Client: The target is the stress-response A/B barrel domain-containing protein from Alcaligenaceae.

Target sequence: MFRHIVMLSFHHPLPPGDHDEIVRMCQTIQNELAGVLELRFVTNSSDRAHSYTHAFVADFVDAAAHDEYQQAPAHLPLKQKISTLARQLIVLDYEA

Starting nanobody, numbered sequentially like the target: EVQLVESGGGLVQAGGSLRLSCVASGITIRNSDLAWYRQPPGNERDWVATIFDTYTFYADSVKGRFTVSRDNAKNTLYLQMNSLEPEDTATYYCWDLDRGIWGQGTLVTVSS

Folding the sequences together gives this model.
Amino acid sequence: MFRHIVMLSFHHPLPPGDHDEIVRMCQTIQNELAGVLELRFVTNSSDRAHSYTHAFVADFVDAAAHDEYQQAPAHLPLKQKISTLARQLIVLDYEA
Amino acid sequence: EVQLVESGGGLVQAGGSLRLSCVASGITIRNSDLAWYRQPPGNERDWVATIFDTYTFYADSVKGRFTVSRDNAKNTLYLQMNSLEPEDTATYYCWDLDRGIWGQGTLVTVSS
Repeated sequence: MFRHIVMLSFHHPLPPGDHDEIVRMCQTIQNELAGVLELRFVTNSSDRAHSYTHAFVADFVDAAAHDEYQQAPAHLPLKQKISTLARQLIVLDYEA
Repeated sequence: EVQLVESGGGLVQAGGSLRLSCVASGITIRNSDLAWYRQPPGNERDWVATIFDTYTFYADSVKGRFTVSRDNAKNTLYLQMNSLEPEDTATYYCWDLDRGIWGQGTLVTVSS
């Protein structure tokens, strides 16, 4: 299993409509790509979050499934949406 | 280390054109997901354009006037800005989405 975590900060507080759309995009990707076991968009509830208010937490069957996700047309709408909103990101990837 | 350096900013009359450059080092931009942002004086950074592989996307306010492109041989991202208006005055930044890295910015001033 390959885990992919992306911690994000945004230029502005994320509007509820944008939050909901990102959640829907995650569900669509998970439904369309069999190698995506789970893809979640979560709010960071830590008092040590600094500016990283949100995260993607994703599980893939293996590293090859993660590579396929990165190249998949189903991922493009989410990447485009994030490119218009995100200020900074930090990525953690590992195999379990 | 990954570094992005913008250039090509300056003073231009309304209706004019400029081409901004963002030279990358420490990465090969051919496969990088990259974006242009701008920060008007006294305001927040606003998204301008994004390039993923061969896909390009633009903010409504610049669509039809601005074109993002890359030159892999020069490891350089470009922003061609046409029909410039005073509202386009800003510091322009390039951003590497994959690594979360910003350039230092280049100032564009559009006078009426």

Consultant: All structures and outcomes here are computed, and none is measured.

Client: What does Y55W+L97Y, in the binder's CDR2 and CDR3, do?

Consultant: It ranks far worse than the start, our baseline. The binder's Y55 and L97 rest against the target's helical L76 and S83, respectively, but the variant has no reliable pose. Both replacements are bulkier, so crowding is plausible at either site.

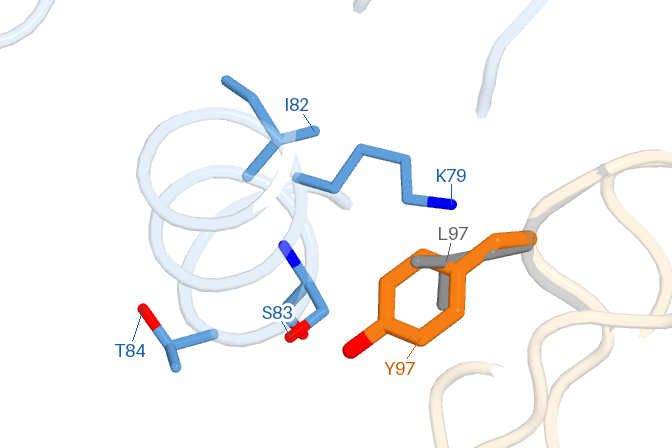
L97Y on the earlier pose near target K79, I82, S83 and T84, with the old side chain gray, the new orange and target residues blue. Here and below, any dashes link polar atoms that lie close in one sampled model; the discussion ignores those that don't recur across predictions.

Client: And F57Y in CDR2?

Consultant: The ranking is essentially unchanged, so the baseline stays. Either ring lies against the target's Q80, and the added hydroxyl makes no evident difference.

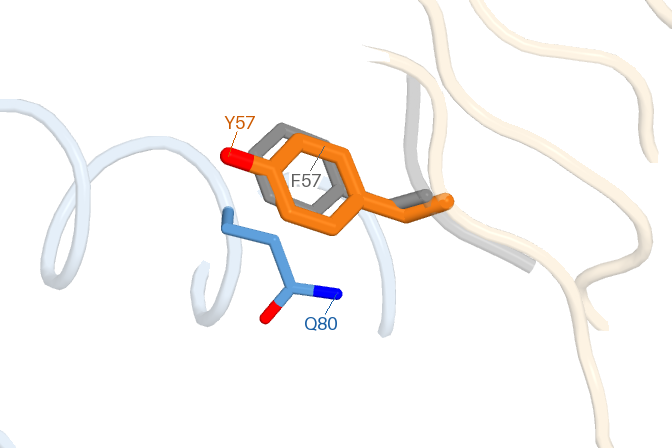
F57Y beside target Q80.

Client: What about D98S in CDR3?

Consultant: That is a better predicted binder and becomes the baseline. The aspartate only grazes the target's L89, and serine has no consistent contact, though the binder's F52 now reaches target S83. Removing a charge near a hydrophobic residue may help, but the contacts don't settle it.

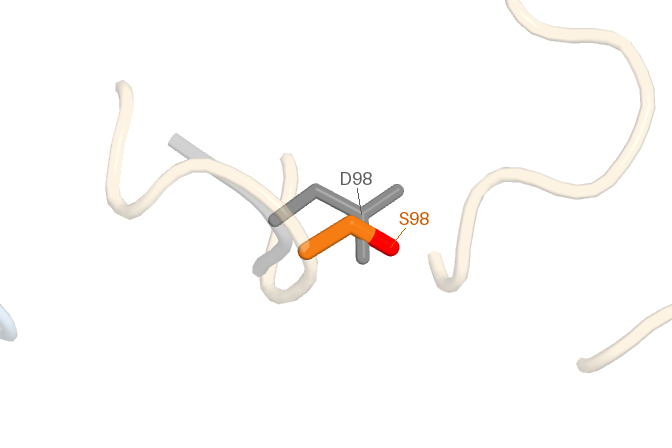
D98S, with no target residue near enough to be drawn.

Client: How does W95Y in CDR3 fare?

Consultant: It ranks far worse. The tryptophan covers the target's S83 and A86, and with tyrosine the binder cannot be placed with confidence. A single ring may be too small for that surface.

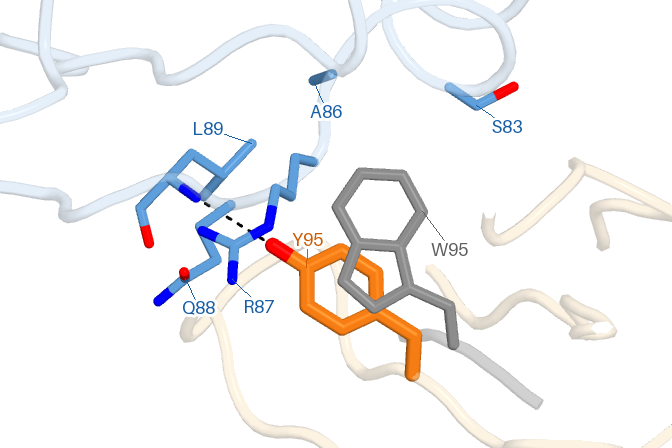
W95Y with target S83, A86, R87, Q88 and L89.

Client: And F57L?

Consultant: This is a much poorer predicted binder. Leucine only brushes the target's Q80, where the flat ring sat snugly. Elsewhere, the binder's E44 loses its hydrogen bond to target H12, F52 leaves target S83, and W102 leaves target H11. The ring may help steady the whole pose.

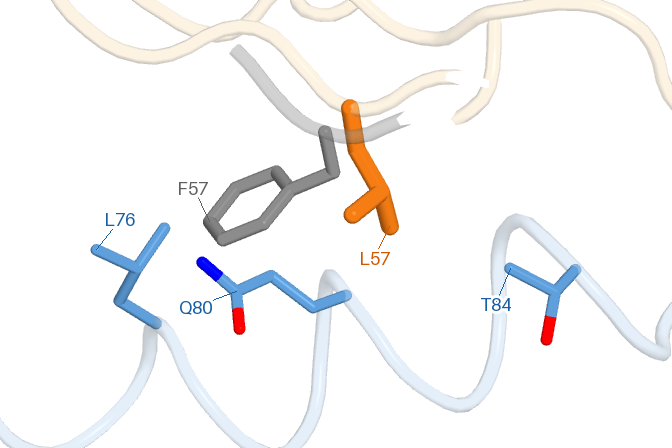
F57L with target L76, Q80 and T84.

Client: What happens with F57W+L97Y?

Consultant: The pair ranks far worse. No dependable pose remains to replace the contacts of binder F57 with target Q80 and binder L97 with target S83. L97Y has now accompanied this result twice, which makes it suspect, though it is not isolated.

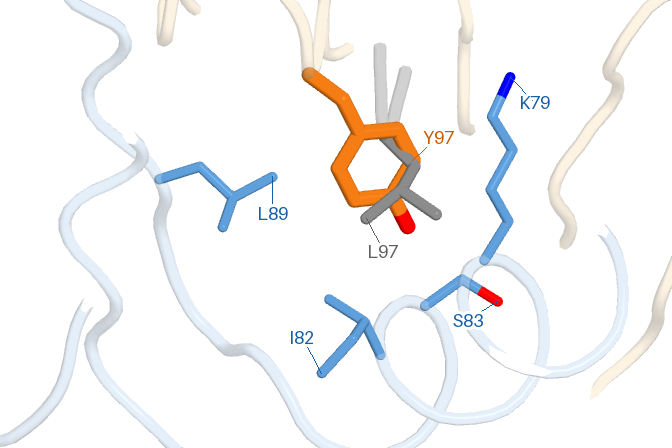
L97Y with target K79, I82, S83 and L89.

Client: What about T50L in CDR2?

Consultant: It is a far poorer predicted binder, with no convincing pose. Threonine both nestles against the target's S83 and hydrogen-bonds to it. Leucine has no hydroxyl and needs more room, and either difference could matter.

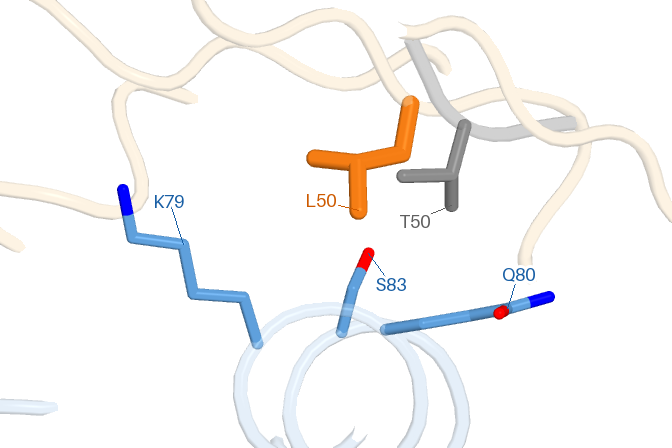
T50L with target K79, Q80 and S83.

Client: And G100S in CDR3?

Consultant: It ranks better, joining D98S in the baseline. Glycine hardly reaches the target's L89, whereas serine sits against it and hydrogen-bonds to its backbone and to target Q88. The binder's W95 also gains contact with L89. A small polar side chain seems well suited to this strand's available hydrogen-bonding groups.

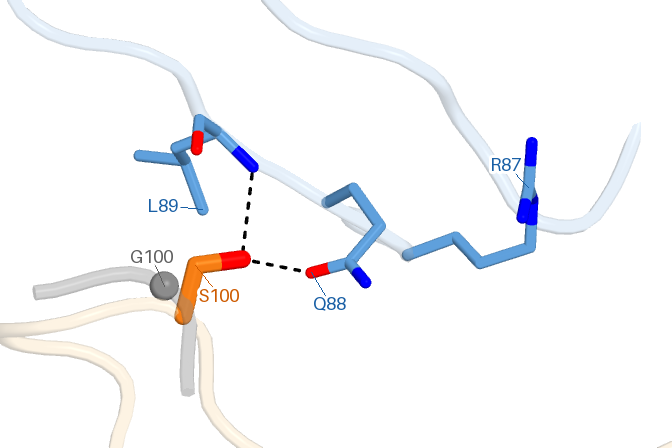
G100S with target R87, Q88 and L89.

Client: How about W95L+S100L?

Consultant: That ranks far worse, and its placement is uncertain. It gives up both the tryptophan spanning target S83, A86 and L89 and the serine bonded to the target's strand, so their effects can't be separated.

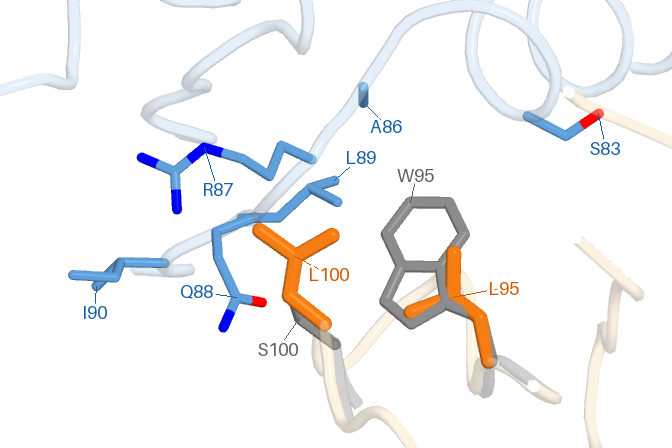
W95L+S100L on the earlier pose, with target S83, A86, R87, Q88, L89 and I90.

Client: What does D33N+Y55E, in CDR1 and CDR2, do?

Consultant: The result is a much poorer predicted binder, lacking a trustworthy pose. The binder's D33 forms a salt bridge with target K79, which neutral asparagine cannot do. Glutamate also puts a charge where binder Y55 meets the target's hydrophobic L76. Either could be costly.

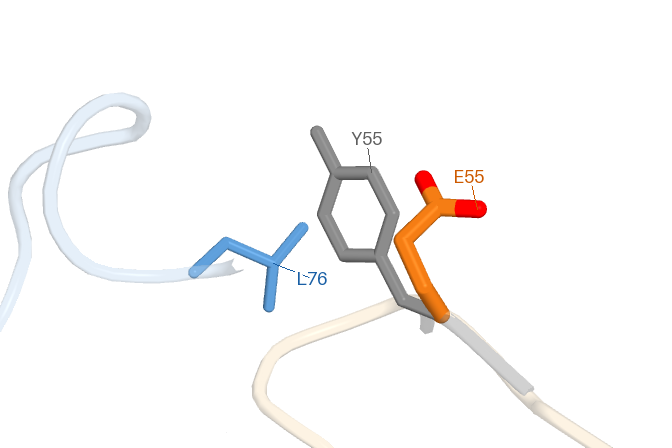
Y55E on the earlier pose, beside target L76.

Client: And S100M?

Consultant: It ranks far worse. Methionine still touches the target's L89, but the hydrogen bonds to Q88 and the L89 backbone disappear. The binder's W102 also loses its bond to the backbone of target R87, while binder T50 and W95 lose packing against target S83 and L89, respectively. Hydrophobic contact apparently can't substitute for serine's bonding.

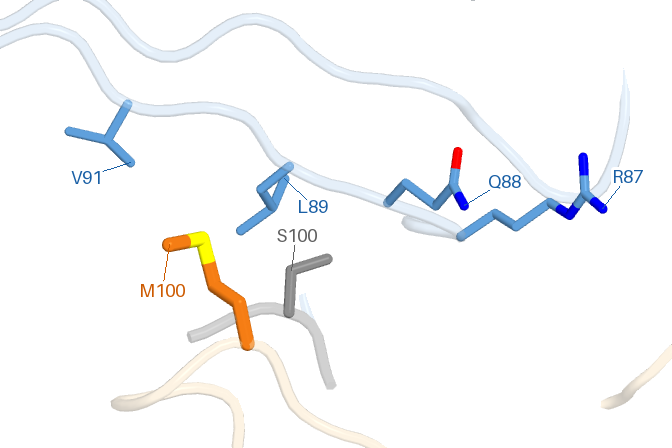
S100M with target R87, Q88, L89 and V91.

Client: What about L97I+S100L?

Consultant: This variant is a far poorer predicted binder. Isoleucine keeps target S83 but loses L89, and the new leucine finds no lasting contact in place of serine's hydrogen bonds. The pose moves: binder W47 and T50 pick up target Q80, while framework Y37, E44 and R45 come away from the target's H11 and H12 loop. Losing the strand bonds may let the binder slide, though L97I could contribute.

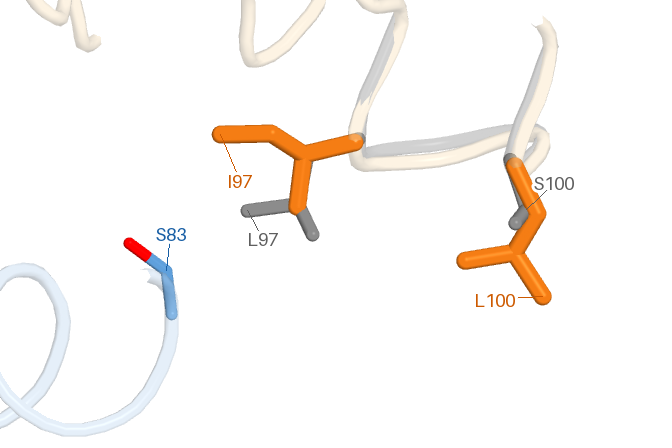
L97I+S100L near target S83, with the old binder laid onto the new pose.

Client: And F52N+F57I, both in CDR2?

Consultant: They rank far worse, with no well-defined pose. The binder's F52 lies across target L76, K79, Q80 and S83, a stretch that small, polar asparagine probably covers poorly. The ring against Q80 at binder position 57 goes too, so neither mutation can take sole blame.

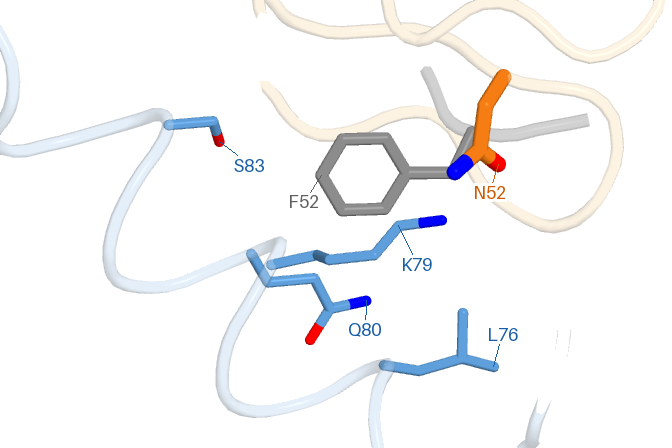
F52N with target L76, K79, Q80 and S83.

Client: How does W95L+L97I do?

Consultant: It is a much poorer predicted binder. Leucine keeps none of the tryptophan's steady contacts with target S83, A86 and L89, and isoleucine merely skims S83 and L89. Binder D33 loses packing against target K79, and binder S100 loses its bond to target Q88 and its packing on L89. Together, the mutations seem to loosen CDR3's fit.

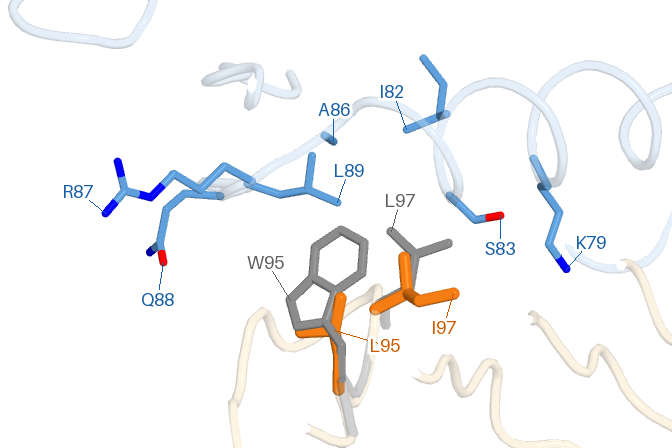
W95L+L97I with target K79, I82, S83, A86, R87, Q88 and L89.

Client: What about Y55F+F57D?

Consultant: That ranks far worse, and the binder has no reliable placement. Y55F removes only a hydroxyl from the ring against target L76, while F57D replaces the ring against target Q80 with a short acid. The latter looks more disruptive, but this pair can't prove it.

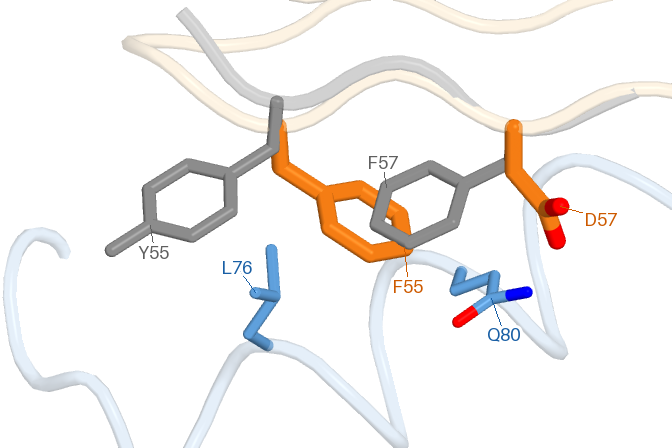
Y55F+F57D on the earlier pose, with target L76 and Q80.

Client: And F52L+F57Y?

Consultant: This is a better predicted binder, and both mutations enter the baseline. Leucine retains target L76, K79 and Q80 while giving up S83, tyrosine keeps Q80, and binder L97 gains contact with target K79. A smaller hydrophobic side chain may fit the helix more comfortably. F57Y alone made little difference on an earlier baseline, which hints at F52L, but the two may cooperate.

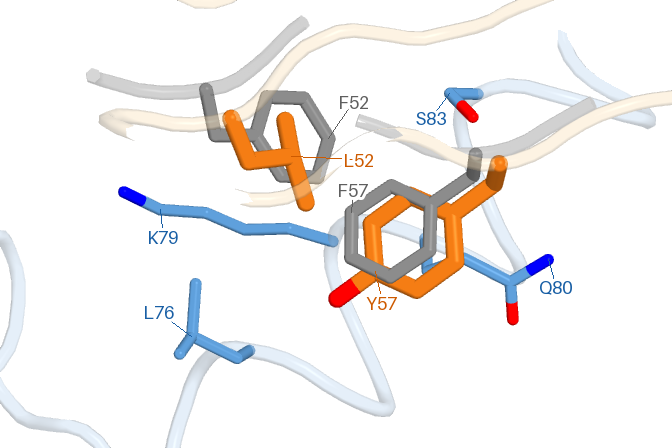
F52L+F57Y with target L76, K79, Q80 and S83.

Client: What does Y57P do?

Consultant: It ranks far worse. Proline still touches the target's Q80, but the binder's Y55 shifts from target L76 to Q80. Losing the aromatic ring and constraining the backbone may rearrange CDR2.

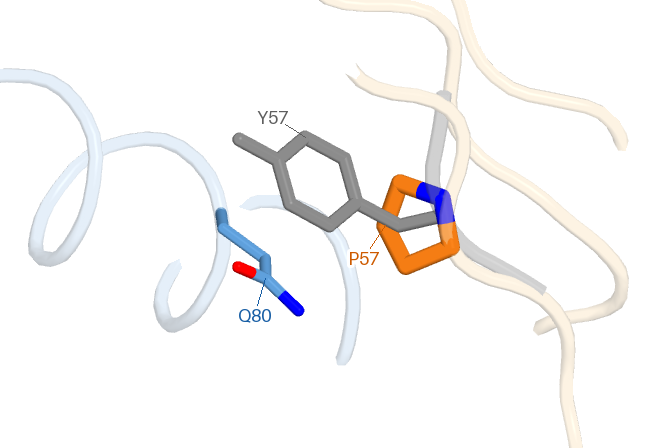
Y57P beside target Q80.

Client: Which design comes out best overall?

Consultant: The one carrying F52L+F57Y+D98S+G100S. It ranks far better than the start, and its interface is predicted with confidence.

Final sequence: EVQLVESGGGLVQAGGSLRLSCVASGITIRNSDLAWYRQPPGNERDWVATILDTYTYYADSVKGRFTVSRDNAKNTLYLQMNSLEPEDTATYYCWDLSRSIWGQGTLVTVSS

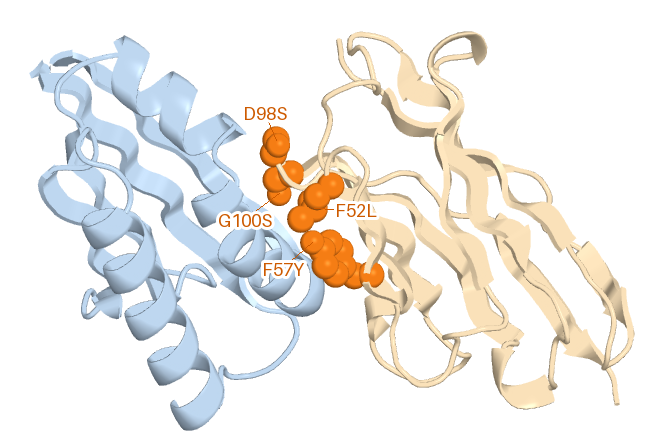
The final complex, with the target pale blue, the binder pale orange and side chains that differ from the start as orange spheres.

Client: So what does this target want from a binder?

Consultant: The predictions favor close coverage of the target's helix from L76 to T84, with hydrogen bonds to the following strand. Against the helix, that means a hydrophobic residue such as leucine at binder position 52, phenylalanine or tyrosine at 57, and the small hydroxyl-bearing T50. The best design also keeps D33 opposite target K79, Y55 on target L76 and L97 on target K79 and S83, though these were only changed in pairs.

In CDR3, the predictions favor broad W95 over target S83 and A86, serine rather than aspartate at 98, and serine at 100 bonding to target Q88 and L89. The binder's framework takes part too: W47 meets target T84, Y37 and W102 bond to the target's backbone, and those two join E44 and R45 along the target's H11 and H12 loop.

The changes to avoid, on these predictions, are shrinking W95, dropping the aromatic ring at 57, and trading the hydroxyl at 50 or 100 for a larger hydrophobic side chain.